# Minibinder interface with an Actinomycetes ArsR family transcriptional regulator

Target sequence: MREISHPAVGDLRIVNVFHALSDPARLGIVARLLTEGEIACADFDLPFAKATRAHHFRVLRESGLIRVRWEGKHQYAAVREPDLEARFPGLADVIRQHQAEQT

Starting minibinder: MTEAERREMERHIRLLLRLALRQARTDKAAAREMFEYSREKVRSAGGDEEFRRRMDELVDEYEERIR

Folding the sequences together gives this model.
């Protein structure tokens, strides 16, 4: 199983998180993960080619917003909520409030 | 750009600005970087000059709140 690299909590930068969230598709992915918890990456019903989808997950992972792990042949994603709260207090709450206003 | 696309872009810009305001409570320098990123996002967006001007004004309004 390949090891998946994630930035250390101390290396998280707000501008990288901001860039990752500046795309509506990535925002939607994060918002769903905040609502439902850990989800298999394949279970996202995204209207994009596989390469574009992989890019979005890579940007999210490299920003520190999500953690990805292998389980068998499948990758599972979850928001790194405790780490984000430690480094950027209230950030997940803003995202939740924004998405609640969309429904 | 359609009206629906303009509304969605504006909604997204407002998210970015809310995030910047939250960060300004603890790190105004980071918040200023986030406001500048939002301006760049507006500059690269589609739409006409009027839409971009309104979005720039919106960014300015939010940034003034951290003074």
């Amino acid at each position: 199983m390949r090891e998946i690299s994630h930035p250390a909590v101390g290396d998280l930068r707000i501008v990288n998180v901001f860039h990752a969230l500046s795309d509506p598709a990535r925002l939607g992915i994060v918002a769903r993960l905040l609502t439902e918890g850990e989800i298999a990456c394949a279970d996202f019903d995204l209207p994009f080619a596989k390469a574009t989808r992989a890019h979005h997950f890579r940007v999210l992972r490299e920003s520190g917003l999500i953690r990805v792990r292998w389980e068998g042949k499948h990758q599972y994603a979850a928001v790194r909520e405790p780490d984000l709260e430690a480094r950027f207090p209230g950030l997940a709450d803003v995202i939740r409030q924004h998405q609640a206003e969309q429904t | 750009m359609t009206e629906a696309e303009r509304r969605e872009m504006e909604r997204h810009i407002r998210l970015l600005l809310r995030l910047a305001l939250r960060q300004a409570r603890t790190d105004k320098a980071a918040a200023r970087e986030m406001f500048e990123y939002s301006r760049e996002k507006v500059r690269s967006a589609g739409g006409d000059e009027e839409f971009r001007r309104r979005m720039d004004e919106l960014v300015d309004e939010y940034e003034e709140r951290i003074r």

The site on this ArsR family regulator combines a helical stretch from I14 to S22, nearby P24 and L27, and a second stretch from F88 to Q102. The 67-residue binder lays helix 1 across both stretches, while helix 2 meets the first.

All structures and binding outcomes here are computed predictions, and none is a measurement. Each mutant is built on and compared with the reference, meaning the best design so far.

## The surface around target F18 and V94

M34F changes a helix 2 methionine that rests on target I14 and F18. When this swap is applied, contact with the target should weaken. The phenylalanine reaches the same residues, but binder L16 and Y37 stop packing against target S22, and binder E33 leaves target V15. The rigid ring may nudge its neighbors out of place.

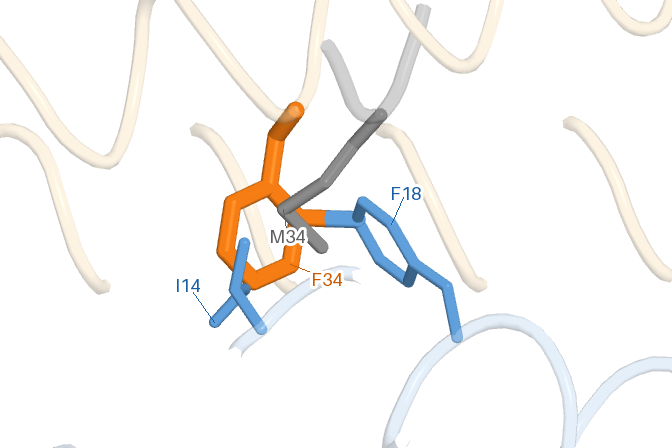
Binder swap M34F beside target I14 and F18, with the old side chain gray, the new one orange and target residues blue. Here and below, any dashes link polar atoms that lie close in one sampled model; the description keeps to bonds found in a majority of the models.

L19R+M34I replaces binder L19, which touches target F18 and V94, along with the same methionine. The short version: likely much worse binding. The mutant has no reliably predicted placement on the target. Burying a charged arginine among nonpolar residues is a plausible cause, though the isoleucine may contribute.

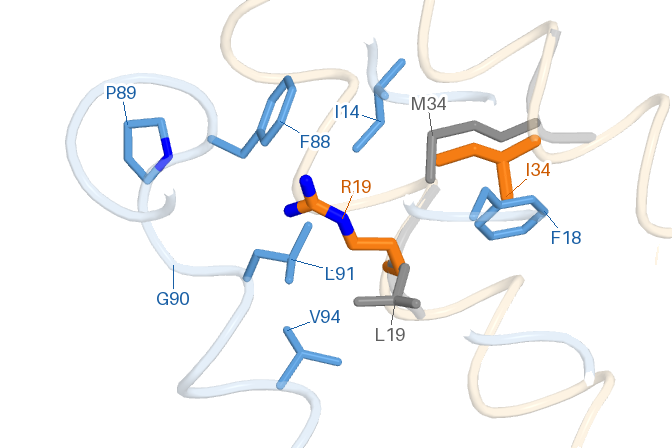
L19R+M34I overlaid on the reference pose, near target I14, F18, L91 and V94.

A20I+R22H alters helix 1, where A20 makes no lasting contact and R22 lies against target G90 and V94. Relative to the reference, the pair is likely beneficial for binding, and it becomes the new reference. I20 now meets target F18, while H22 keeps the arginine's contacts and hydrogen-bonds to the backbone of target P89. Either gain could outweigh the accompanying losses: binder L19 leaves target F18, and binder Y37 loses its hydrogen bond to target H19.

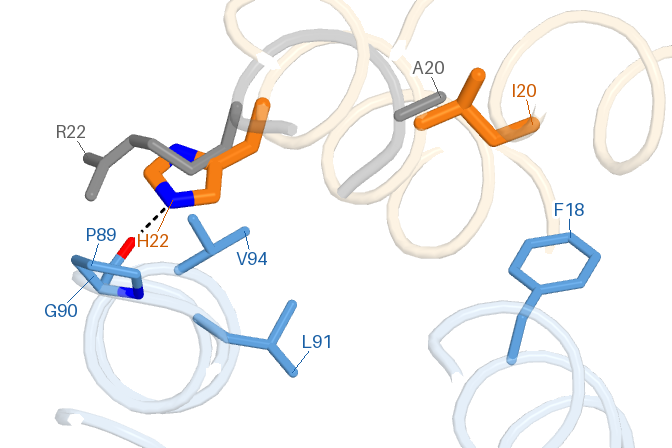
A20I+R22H with target F18, P89, G90 and V94.

R14L+L16K exchanges binder R14, which only grazes target H98, and L16, which sits on target F18 and S22. Applied to this binder, the pair is predicted to be detrimental to binding. L14 settles against target H98 and K16 keeps the leucine's partners, but binder Y37 and K41 loosen their hold on target S22. A charge beside target F18 may be the problem, although neither swap is tested alone.

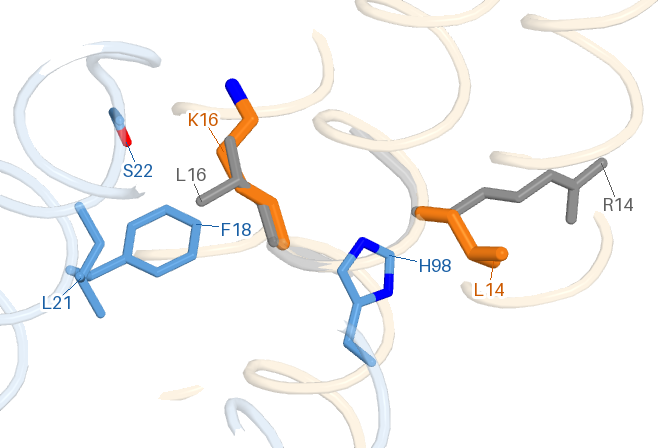
R14L+L16K with target F18, L21, S22 and H98.

L19T shortens the binder leucine that now rests on target L91 and V94. For this mutant, predicted target binding is greatly diminished. No dependable pose emerges, and this time position 19 alone is responsible. Threonine is smaller, more polar and less suited to a helix, so it probably cannot fill this hydrophobic spot.

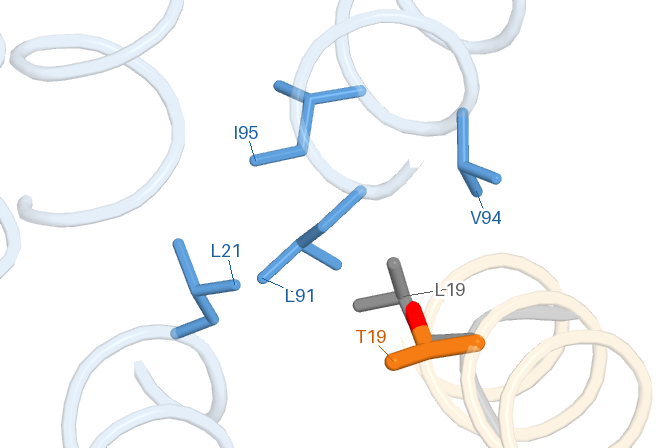
L19T with target L21, L91, V94 and I95.

H22F replaces the binder histidine that bonds to the target's P89 backbone and touches G90 and V94. With this swap, contact with the target should weaken. The new ring spreads over target I14 and F88 through L91, but cannot form the hydrogen bond. Binder L19 also shifts from target L91 and V94 to F18. The broader contact apparently fails to repay those losses.

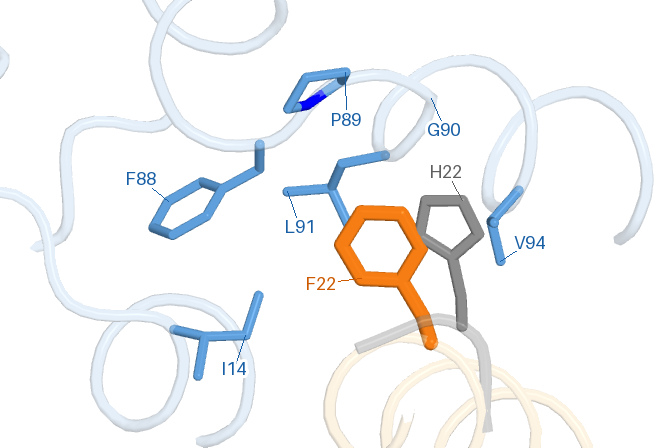
H22F with target I14, F88, P89, G90, L91 and V94.

## The flanks at target I14 and H98

Q23E+Y37D changes binder Q23, which touches target I14 and F88, and Y37, which covers target F18, H19 and S22 and hydrogen-bonds to the serine. In short, binding is likely worse. E23 keeps only target I14, and D37 only target F18. Both swaps put negative charge against nonpolar side chains, and aspartate lacks tyrosine's reach, so either could be at fault.

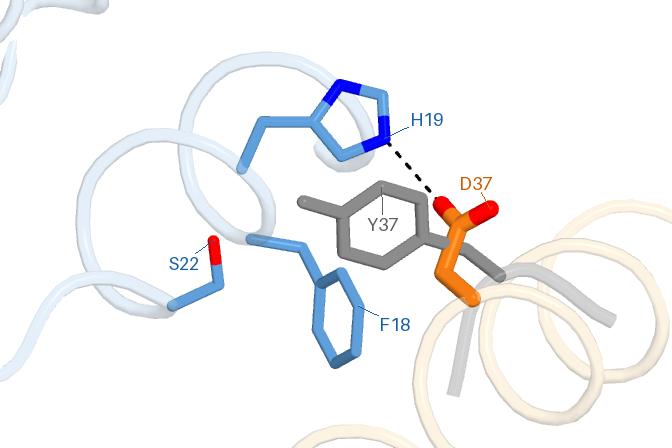
Y37D with target F18, H19 and S22.

R18Y+Q23L replaces binder R18, which hydrogen-bonds to target H98 and forms a salt bridge with target E101, plus the glutamine on target I14 and F88. Compared with the reference, this is likely very detrimental to binding. L23 retains the glutamine's contacts, whereas Y18 finds no stable partner, and binder R11 loses a backbone hydrogen bond with target H98. Removing the arginine's polar interactions is the likelier explanation, though it is not isolated.

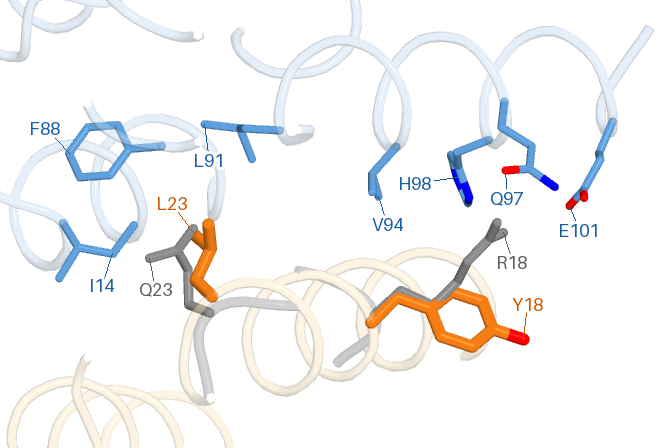
R18Y+Q23L with target I14, F88, H98 and E101.

## The pocket at target L27 and its surroundings

L15W+M34Y enlarges binder L15, which touches target L27 and H98, and M34, on target I14 and F18. The pair is predicted to be highly detrimental to binding. The model cannot place this mutant with confidence. Tryptophan may be too bulky, but an aromatic ring at position 34 is already unfavorable in M34F, so the cause stays open.

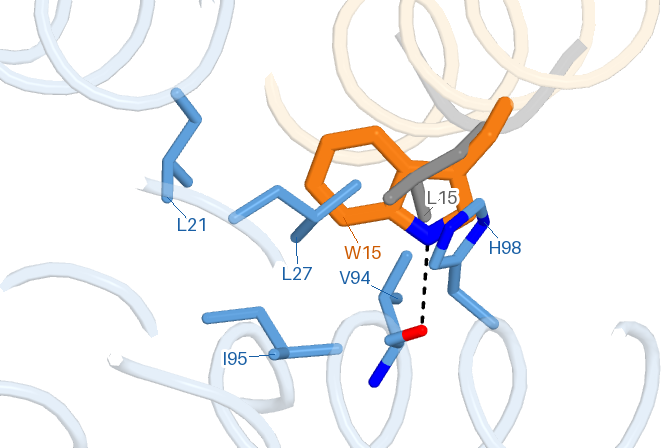
L15W with target L21, L27, V94, I95 and H98.

R11A trims a binder arginine that lies along target H98 and Q102 and hydrogen-bonds to both. Predicted target binding is essentially preserved in this mutant, and the reference stays as it is. Only the backbone hydrogen bond with target H98 remains. The arginine side chain seems to add little, perhaps because water competes for polar contacts at the edge of the site.

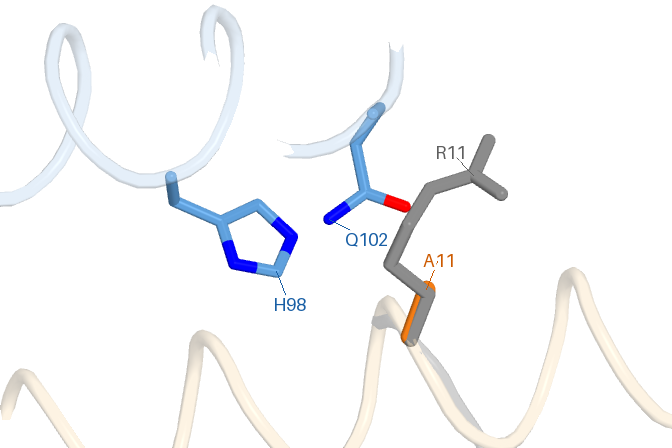
R11A with target H98 and Q102.

L15F+E64A changes the binder leucine on target L27 and H98, together with a helix 3 glutamate that has no regular target contact. When both swaps are applied, contact with the target should strengthen, and this mutant takes over as the reference. F15 keeps the leucine's partners and also reaches target L21, V94 and I95. Binder L19 regains target F18, although binder R11 and R18 lose hydrogen bonds with target H98. Better pocket filling is the probable reason, but an indirect effect of A64, still away from the target, cannot be excluded.

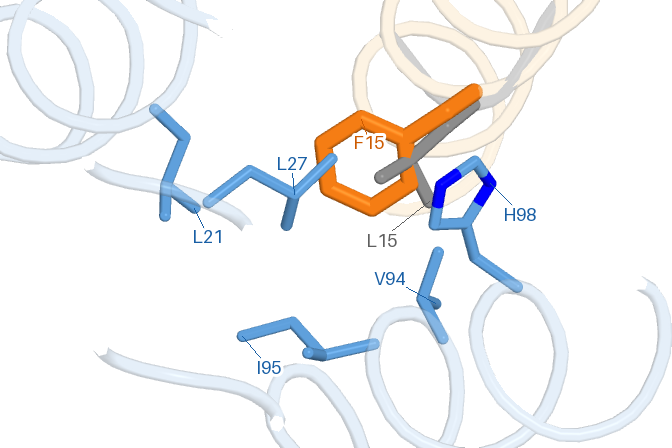
L15F with target L21, L27, V94, I95 and H98.

F15V shrinks the binder ring that spans target L21, L27, V94, I95 and H98. The short version: likely worse binding. Valine touches only target L27 and H98, and binder L19 slips off target F18. This single swap supports the idea that position 15 needs enough bulk to reach across the pocket.

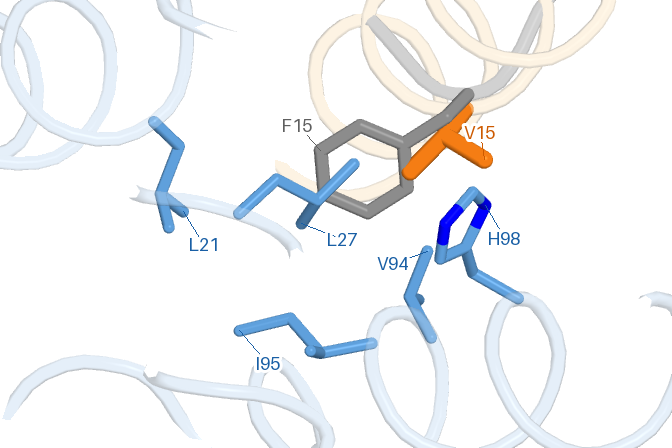
F15V with target L21, L27, V94, I95 and H98.

## The face from target I14 to S22

Q23I replaces the binder glutamine, which at this stage touches only target I14. Relative to the reference, it is likely beneficial for binding, and it is carried forward. Isoleucine has the same partner, and probably suits it better by presenting a wholly nonpolar surface. Elsewhere, binder H12 packs against target L27, and binder M34 replaces E33 against target V15.

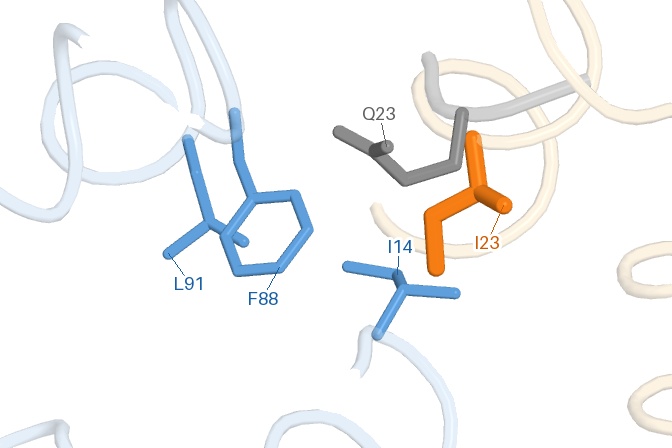
Q23I with target I14, F88 and L91.

E33Q removes the charge from a helix 2 residue that now has no consistent target contact. Applied to this binder, it is predicted to be about neutral for binding, and it is not kept. Q33 also stays clear of the target, which fits the lack of effect, although binder M34 loses touch with target V15.

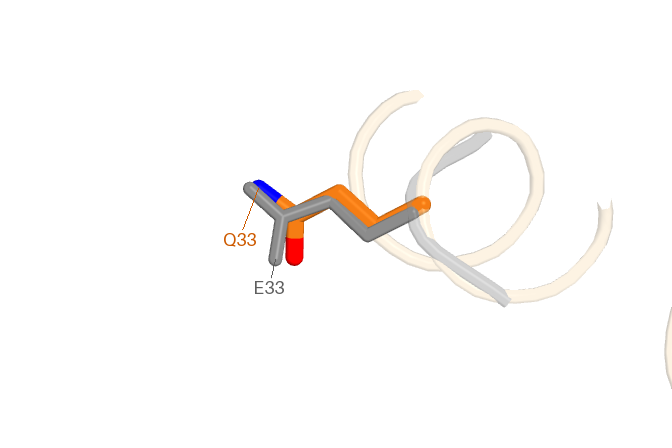
E33Q, with no target residue near enough to be drawn.

F15I+M34L changes the binder phenylalanine in the target's L27 pocket and the methionine on target I14, V15 and F18. For this mutant, predicted binding is sharply diminished. I15 keeps just target L27 and H98, and L34 just target F18. Both branched side chains cover less surface than those they replace, so the losses may add up.

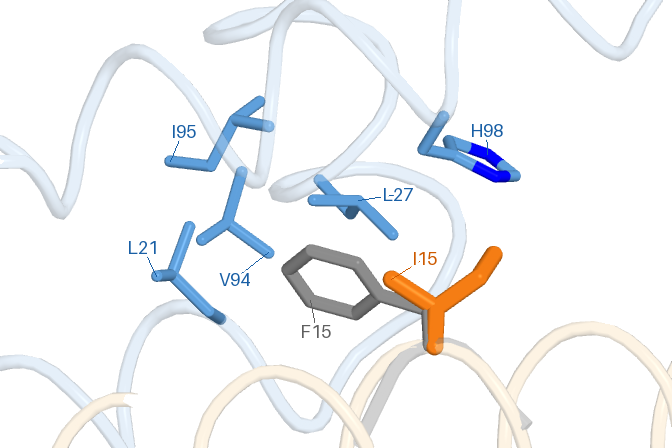
F15I with target L21, L27, V94, I95 and H98.

R11K+L16M makes conservative swaps at binder R11, on target H98 and Q102, and L16, on target F18 and S22. Contact with the target should persist roughly unchanged, so the reference stands. K11 only brushes the arginine's partners, M16 adds target L21, and binder K41 loses its hydrogen bond to the target's S22 backbone. The result fits a tolerant position 11 and a position 16 that accepts another nonpolar side chain.

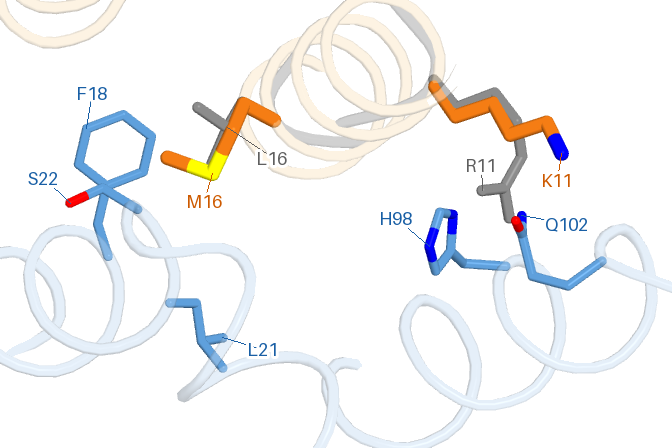
R11K+L16M with target F18, L21, S22, H98 and Q102.

Y37M+K41L replaces the helix 2 residues that hydrogen-bond to target S22: Y37, which also covers target F18 and H19, and K41, which bonds to the serine's backbone. In short, binding is likely better, and this mutant becomes the reference. M37 stays on target F18 and H19, while L41 hardly reaches target S22. Binder H12 now bonds to that serine's backbone, and binder E33 returns to target V15, though binder H12, L19 and M34 each give up some packing. The histidine may compensate for the lost hydrogen bonds, but the contacts do not clearly explain the gain or assign it to either swap.

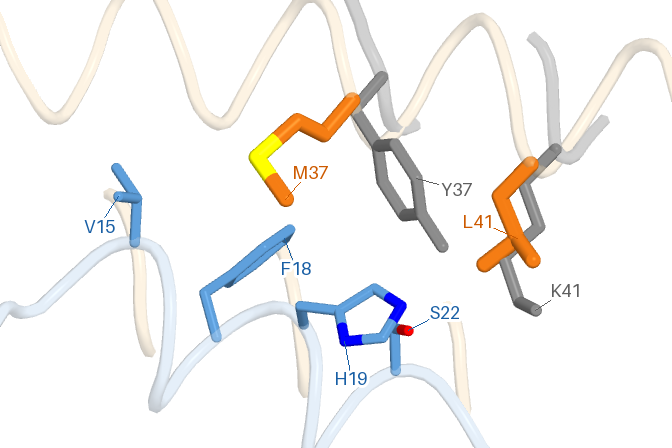
Y37M+K41L with target V15, F18, H19 and S22.

## What the target favors

The best design carries L15F+A20I+R22H+Q23I+Y37M+K41L+E64A. It has a confidently modelled interface and is predicted to bind far better than the starting design.

Final sequence: MTEAERREMERHIRFLLRLILHIARTDKAAAREMFEMSRELVRSAGGDEEFRRRMDELVDEYEARIR

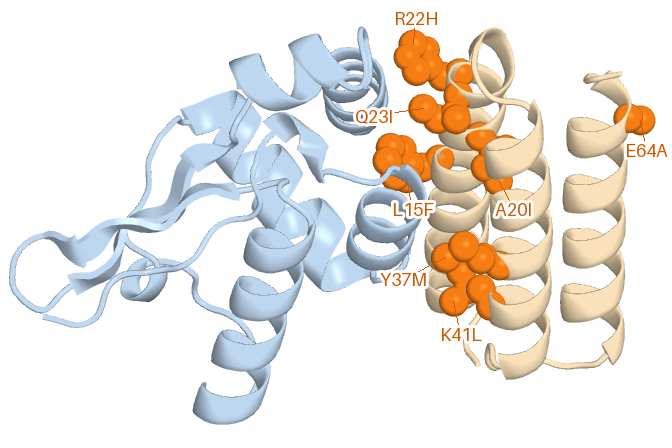
The final complex, with the target pale blue, the binder pale orange and side chains that differ from the start as orange spheres.

The predictions favor a hydrophobic core on binder helix 1. Phenylalanine at 15 fills the pocket of target L21, L27, V94, I95 and H98, and leucine at 19 sits against target L91. Nonpolar residues at 16 and 20 cover target F18, and isoleucine at 23 meets target I14. On helix 2, methionines at 34 and 37 suit the surface around target F18.

Selected polar contacts surround that core. Binder H12 bonds to the backbone of target L21 and S22, although it is never varied. Binder H22 bonds to the backbone of target P89, and binder R18 pairs with target E101. Positions 11 and 33 tolerate the swaps tried.

The predictions disfavor small branched residues at binder position 15, threonine at 19, and phenylalanine at 22 or 34. Paired swaps also suggest avoiding charges at 16, 19, 23 and 37, tryptophan at 15, and the loss of R18.